User: The target is oleate-induced peroxisomal protein POX18 from Candida maltosa.

Target sequence: SVEVDGFNASPLFKELHEGLADKSKAEEAVKAVNAVIVITLKNKEGKEQSWVLDLKKAGTLAKVDGAAPKGDVQLILKDVDFVKLANNKVNGQKLFMNGKLKVKGNMMKATAIESVFKKLDPRPKL

Starting antibody Fv, numbered sequentially along each chain: VH: EVQLVQSGAEVKKPGESLKISCKGSGYTFAAYQYGWVRQMPGKGLEWMGIIIPVWDATRYSPSFQGQVTISADKSITTAYLQWSSLKASDTAMYYCARVDDSDGDYVGYWGQGTLVTVSS VL: DIVMTQTPLSSPVTLGQPASISCRSSQSLLDSDDGTLLSWLQQRPGQPPRLLIYKVSNRFSGVPDRFSGSGAGTDFTLKISRVEAEDVGVYYCMQTRHLPYTFGGGTKVEIK

Co-folded model of the target and the binder:
Amino acid sequence: SVEVDGFNASPLFKELHEGLADKSKAEEAVKAVNAVIVITLKNKEGKEQSWVLDLKKAGTLAKVDGAAPKGDVQLILKDVDFVKLANNKVNGQKLFMNGKLKVKGNMMKATAIESVFKKLDPRPKL
Amino acid sequence: EVQLVQSGAEVKKPGESLKISCKGSGYTFAAYQYGWVRQMPGKGLEWMGIIIPVWDATRYSPSFQGQVTISADKSITTAYLQWSSLKASDTAMYYCARVDDSDGDYVGYWGQGTLVTVSS
Amino acid sequence: DIVMTQTPLSSPVTLGQPASISCRSSQSLLDSDDGTLLSWLQQRPGQPPRLLIYKVSNRFSGVPDRFSGSGAGTDFTLKISRVEAEDVGVYYCMQTRHLPYTFGGGTKVEIK
Repeated sequence: SVEVDGFNASPLFKELHEGLADKSKAEEAVKAVNAVIVITLKNKEGKEQSWVLDLKKAGTLAKVDGAAPKGDVQLILKDVDFVKLANNKVNGQKLFMNGKLKVKGNMMKATAIESVFKKLDPRPKL
Repeated sequence: EVQLVQSGAEVKKPGESLKISCKGSGYTFAAYQYGWVRQMPGKGLEWMGIIIPVWDATRYSPSFQGQVTISADKSITTAYLQWSSLKASDTAMYYCARVDDSDGDYVGYWGQGTLVTVSS
Repeated sequence: DIVMTQTPLSSPVTLGQPASISCRSSQSLLDSDDGTLLSWLQQRPGQPPRLLIYKVSNRFSGVPDRFSGSGAGTDFTLKISRVEAEDVGVYYCMQTRHLPYTFGGGTKVEIK
């Protein structure tokens, strides 16, 4: 399971995980992104949790048990801000400039998460 | 080989504008972040700010916010530091540096420095 | 901002003898994924800063093994086991845990 209690991002991760179960969508996402993206969120209670989005080989999303791998790029932000990013209420540039987003690794892959939302998140955009 | 080559020394008067450059070569420029560091004569090092070129996204240290502009041009692999109106107190050595986080956060590569002298 | 405090301000040493420089941060530099984000820089006279040590104890490429770093939490030490003439300069600790990055005030190592 990719859902974690206490994280507002859990429904999004569930939808992304289910979308990647479609082999055609997984292959398309791998070709478009070609990166391992690590997402590390902190919730309101101060708990940290990481997920690995492997869009380089496997086409999978997994919850991290233990230490997060490096990936090609890591996005570090609050749970609530990640949900805003996924809902297109803010972008990565603004989050970084406002000190709400830390980006590690290959900066050329930093924008890939927005493409992932566009391709794999079936939720209505409200 | 990773290199950061900065533009040459500048002698300016108060009120003049200035844009100094830092050209990266020997690696993929857009994969990294770039910082600027001030060293006033005889003093230590001060972090001025950082840029992520792919987003044109900056964060400034509070004392430099609104005092300078950091920018980059990916097409010519160059970061910039710019003043719209120089003050005598801007006299300092300025270094650019590449922020390297492939093995963890560190600042491993530094330019040779650009001496800026502002006097009337 | 994280305040970095270095001691001593000046460390005159006899060639071949050890030198030790201390750095204290105003808060923990531990990152849950990357370890402790404390670096040491060397600035020789007239030269730009040069990275010596990152993540407390990792020597950067090309740095002689007479340089070593240690510490945890908020207290860190750079040691030079046998000071050579080329080690003259100013040494800075630097934290990269939180923007803005900040430096210690510097320690001048000189031959007496």

Advisor: Every structure and effect on binding here comes from a computer prediction of the interface, not from measurement.

User: Does the light-chain L37E variant enhance binding to the target?

Advisor: No, it is predicted to reduce binding. In CDR-L1, Leu37 only grazes target Lys102, and glutamate merely brushes target Lys104 without forming a salt bridge. Meanwhile, light-chain Asp34 loses its bridge to target Lys70, and hydrophobic contacts with target Phe96 and Met107 drop away. The new charge seems to disturb more than it adds, so the starting design remains the current lead.

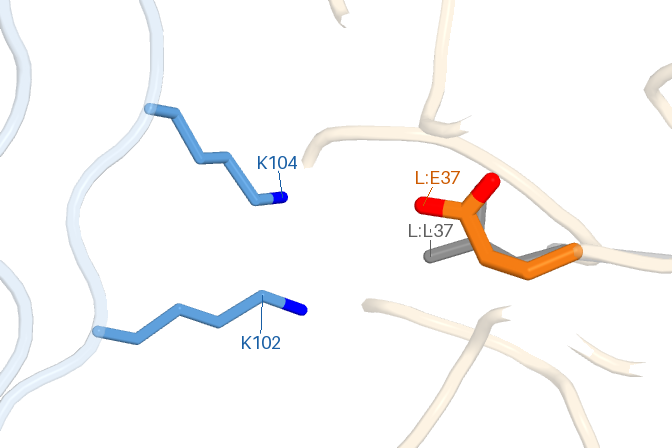
Light-chain L37E, with the old side chain in gray, the new one in orange, and target Lys102 and Lys104 in blue. Here and below, any dashes link polar atoms that lie close in one sampled model; the discussion ignores those that don't recur across predictions.

User: Would light-chain D34T likely compromise the antibody's hold?

Advisor: Yes, the predicted hold is far worse. Asp34 in CDR-L1 forms salt bridges with target Lys70 and Lys104, which neutral threonine cannot do. That is a plausible cause, though the variant cannot be placed reliably enough to read its contacts. Asp34 stays.

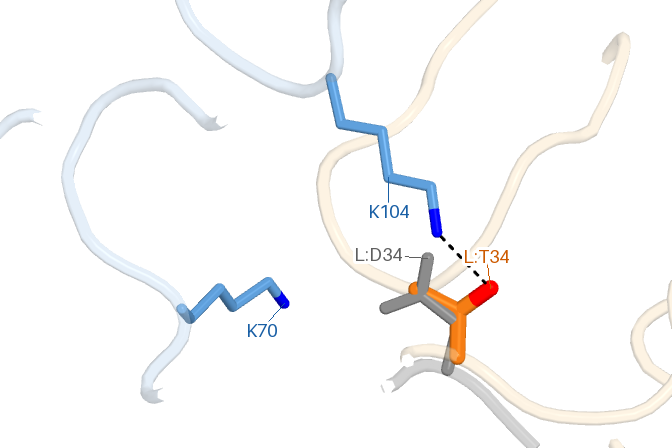
Light-chain D34T beside target Lys70 and Lys104.

User: Heavy-chain I52M would impair recognition of the target. True?

Advisor: Not true; recognition is predicted to improve. Ile52 in CDR-H2 rests against target Phe96 and Met107. Methionine keeps both and also reaches target Val103, suggesting that a flexible, unbranched chain fits this hydrophobic patch better. Target Phe96 also gains contact with heavy-chain Gln33 while losing light-chain Leu99. This variant becomes the current lead.

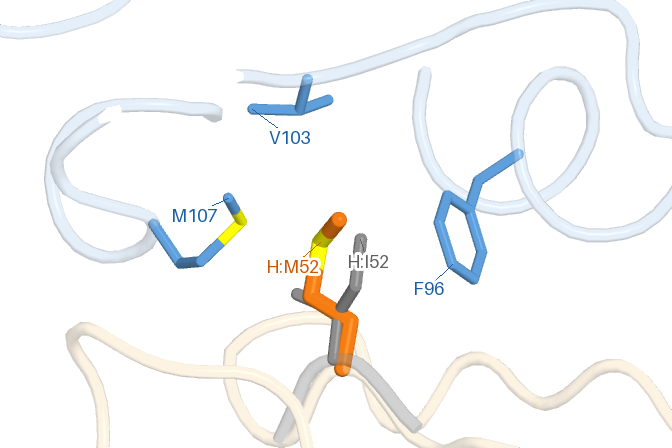
Heavy-chain I52M with target Phe96, Val103 and Met107.

User: Does heavy-chain Y32W enhance binding?

Advisor: No, computed binding falls, and the change is dropped. Either ring at this CDR-H1 position only skims target Met107. Light-chain Asp31 gains a salt bridge to target Lys102, but heavy-chain Thr28 and Arg59 lose their respective contacts with target Met108 and Phe96. The larger ring may unsettle the surrounding packing.

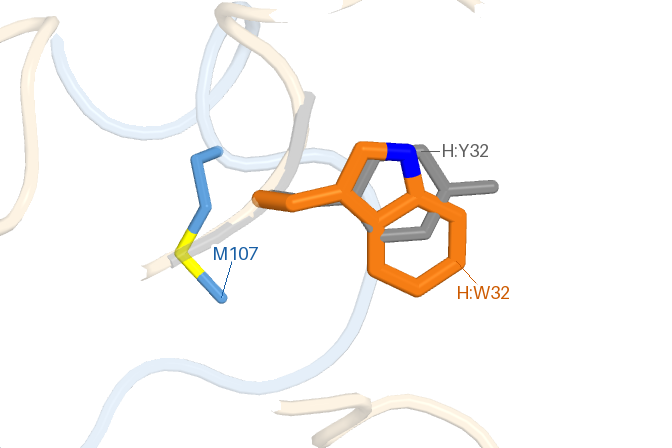
Heavy-chain Y32W near target Met107.

User: Would heavy-chain M52W likely compromise the hold?

Advisor: Yes, the expected loss is large, so Met52 stays. Methionine fits against target Phe96, Val103 and Met107, whereas tryptophan yields no trustworthy bound arrangement. Since isoleucine and methionine are both accommodated, the rigid double ring is probably too bulky.

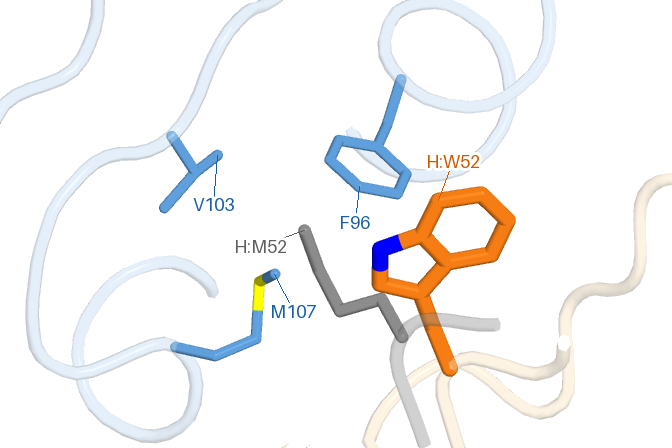
Heavy-chain M52W with target Phe96, Val103 and Met107.

User: Heavy-chain D56N would impair recognition. True?

Advisor: Not true; predicted recognition stays about steady. Asp56 in CDR-H2 makes a backbone hydrogen bond to target Gln93, which asparagine only brushes, and heavy-chain Val54 shifts from target Met107 to Thr111. Neither that bond nor the charge appears essential. The current lead keeps Asp56.

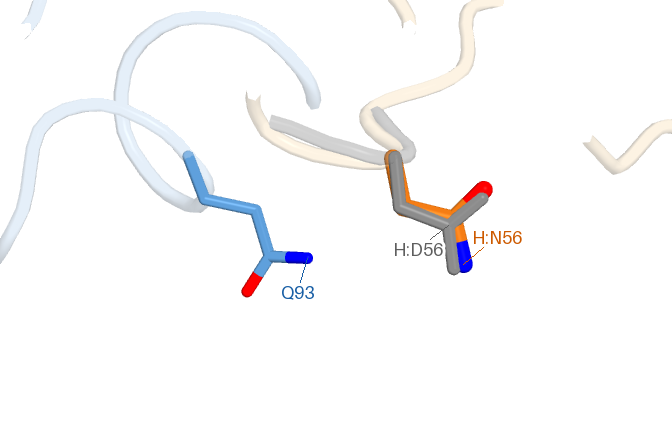
Heavy-chain D56N beside target Gln93.

User: Does the next step, heavy-chain V54R, enhance binding?

Advisor: No, it sharply reduces predicted binding and is set aside. Val54 in CDR-H2 lies against target Met107, and with arginine there is no dependable model of the complex. A long, charged side chain probably suits this nonpolar surface poorly.

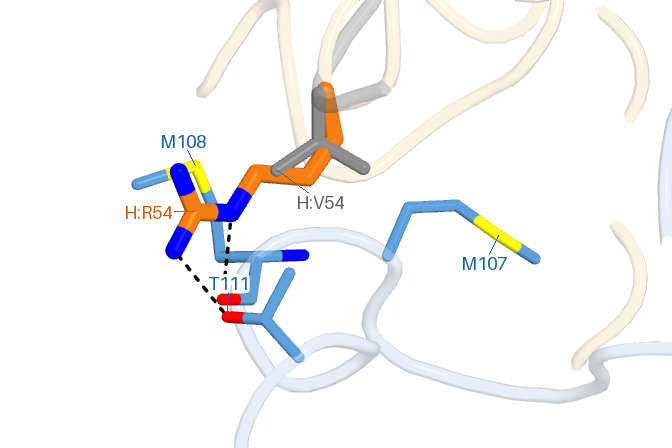
Heavy-chain V54R with target Met107, Met108 and Thr111.

User: Would heavy-chain T28F likely loosen the hold?

Advisor: Yes, the modelled hold weakens. Thr28 in CDR-H1 sits against target Met108, but phenylalanine hardly meets it despite being larger. Heavy-chain Val54 picks up that methionine, while heavy-chain Trp55 loses target Phe96. The ring may shift how the loops settle, and Thr28 is retained.

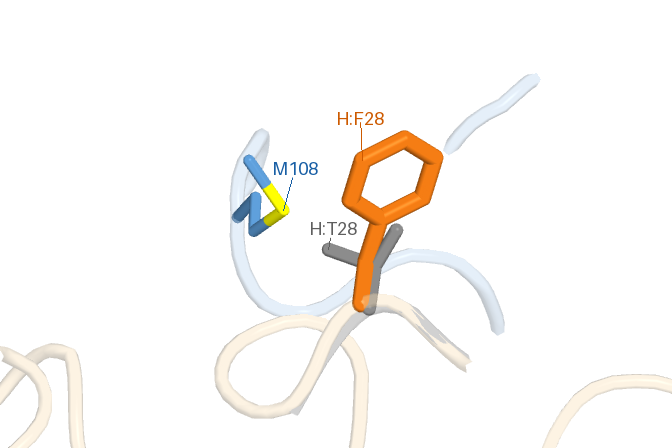
Heavy-chain T28F near target Met108.

User: Heavy-chain A31G would impair recognition. True?

Advisor: True, recognition is predicted to suffer. This CDR-H1 position keeps its backbone-to-backbone hydrogen bond with target Met107, but removing the methyl group loses the contact with target Met108. Glycine may also loosen the loop. A new salt bridge from heavy-chain Asp103 to target Lys70 apparently cannot compensate, so Ala31 stays.

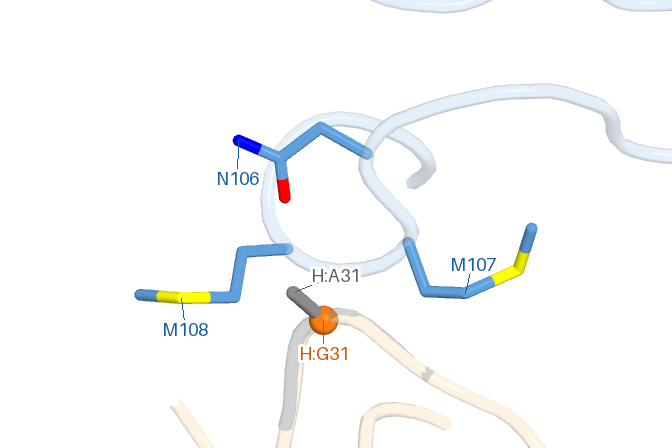
Heavy-chain A31G with target Asn106, Met107 and Met108.

User: Does heavy-chain D101Q enhance binding?

Advisor: Yes, it enhances predicted binding and joins I52M in the current lead. Before this step, Asp101 in CDR-H3 leans on target Met107. With glutamine, the backbone instead hydrogen-bonds to the backbone of target Gly105. The side chain's role is therefore probably indirect, with a neutral residue perhaps letting the loop sit more favorably.

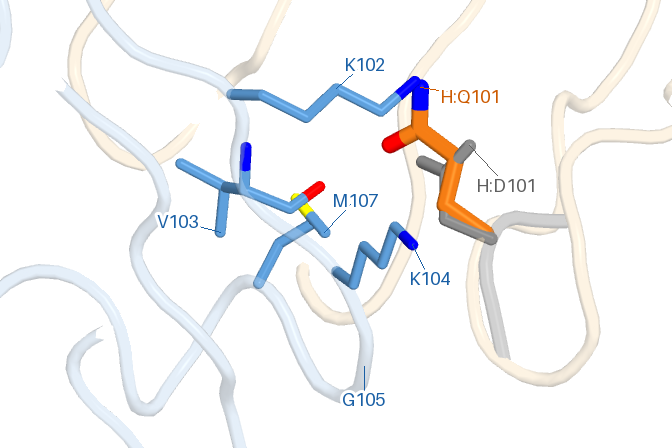
Heavy-chain D101Q with target Lys102, Val103, Lys104, Gly105 and Met107.

User: Would heavy-chain T58F likely compromise the hold?

Advisor: Unlikely; the computed hold stays about the same. Thr58 in CDR-H2 lightly touches target Phe96 and Met97, and phenylalanine makes fuller contact with Met97. However, light-chain Asp33 loses a salt bridge to target Lys104, and light-chain Lys55 comes near the similarly charged target Lys70. These effects may cancel, and the change is not carried forward.

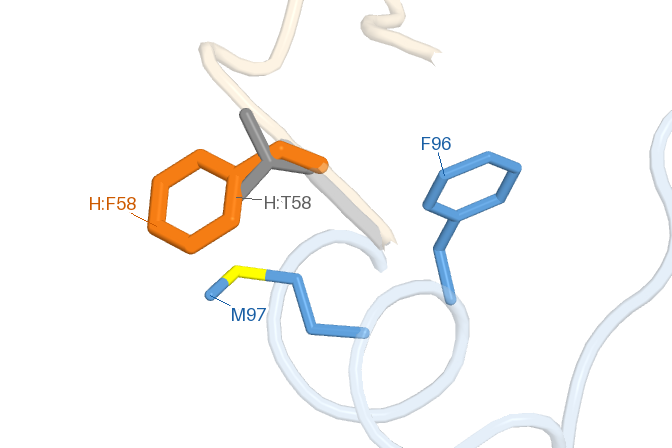
Heavy-chain T58F beside target Phe96 and Met97.

User: Light-chain D33R would impair recognition. True?

Advisor: Not true; predicted recognition improves slightly. Asp33 in CDR-L1 has a hydrogen bond to target Gln74 and a salt bridge to target Lys104. Arginine keeps the hydrogen bond and lies along target Lys70 and Lys104, bringing positive charges together. Added packing may outweigh the repulsion, but the contacts do not clearly explain the gain. The current lead takes Arg33.

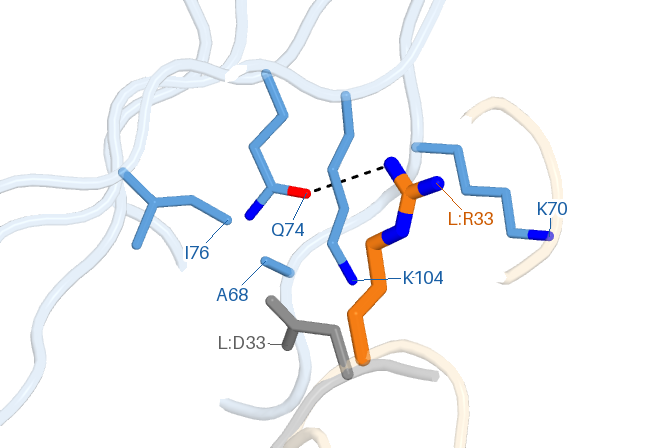
Light-chain D33R with target Ala68, Lys70, Gln74, Ile76 and Lys104.

User: With Arg33 beside it, does light-chain D34T enhance binding?

Advisor: No, it reduces predicted binding, so Asp34 stays. Its salt bridge to target Lys104 gives way to a hydrogen bond and packing from threonine. Among other shifts, heavy-chain Asp105 switches from target Lys102 to Lys104, heavy-chain Gln101 loses its bond to target Gly105, and heavy-chain Ala31 leaves target Met108. Losses in both backgrounds suggest that the negative charge matters here.

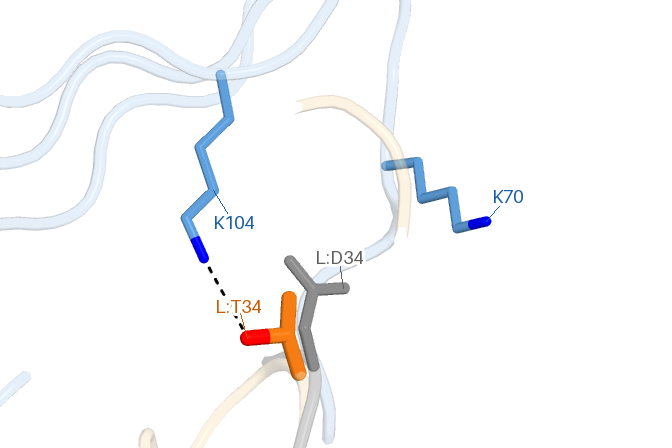
Light-chain D34T shown with target Lys70 and Lys104.

User: Would heavy-chain Q101T likely compromise the hold?

Advisor: Unlikely; the hold is predicted to tighten slightly, and the change is kept. Gln101 has its backbone bond to target Gly105 and, in the current lead, touches target Met107. Threonine hydrogen-bonds to the backbone of target Val103 and Gly105 and rests against target Lys104. Its short, hydroxyl-bearing side chain seems well suited to this exposed backbone.

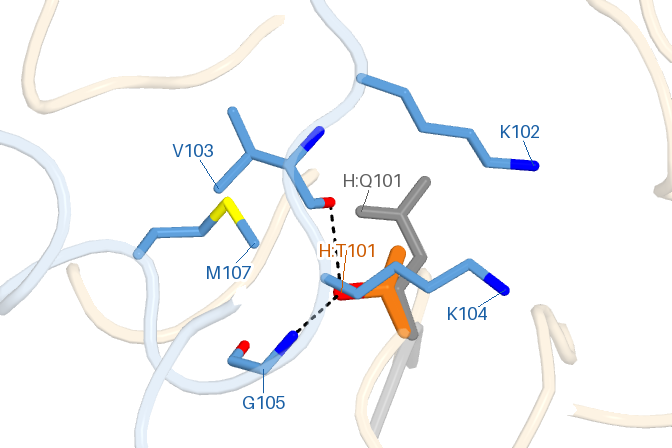
Heavy-chain Q101T with target Lys102, Val103, Lys104, Gly105 and Met107.

User: Which design ranks best overall?

Advisor: The one carrying heavy-chain I52M and D101T with light-chain D33R. Its predicted binding is far better than that of the starting design, and its interface is modelled with confidence.

Its sequence is: VH: EVQLVQSGAEVKKPGESLKISCKGSGYTFAAYQYGWVRQMPGKGLEWMGIIMPVWDATRYSPSFQGQVTISADKSITTAYLQWSSLKASDTAMYYCARVDTSDGDYVGYWGQGTLVTVSS VL: DIVMTQTPLSSPVTLGQPASISCRSSQSLLDSRDGTLLSWLQQRPGQPPRLLIYKVSNRFSGVPDRFSGSGAGTDFTLKISRVEAEDVGVYYCMQTRHLPYTFGGGTKVEIK

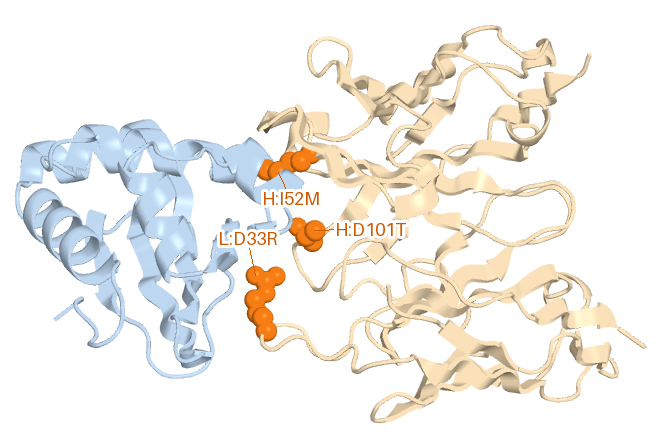
The whole final complex, with the target in pale blue, the binder in pale orange, and side chains that differ from the start as orange spheres.

User: What does this target want from a binder?

Advisor: The predictions favor closely fitted nonpolar side chains against target Phe96, Val103, Met107 and Met108. Heavy-chain Trp55 spreads across much of this face, although no step tests it. Beside it, heavy-chain position 52 does best with flexible methionine and 54 with compact valine, while the small heavy-chain Thr28 and Ala31 meet target Met108.

Along the target backbone from Val103 to Gly105, they favor a neutral polar residue at heavy-chain 101, with threonine slightly ahead of glutamine. Target Lys70, Lys102 and Lys104 pair with acidic residues: light-chain Asp31 and Asp34, and heavy-chain Asp103 and Asp105. The evidence is strongest for Asp34, and placement seems to matter more than total charge, since arginine is slightly preferred at light-chain 33 and glutamate is disfavored at light-chain 37.

The predictions argue against removing the charge at light-chain 34. Among heavy-chain positions, they disfavor tryptophan at 32 or 52, phenylalanine at 28, glycine at 31 and arginine at 54, while 56 and 58 tolerate the changes tried without benefiting.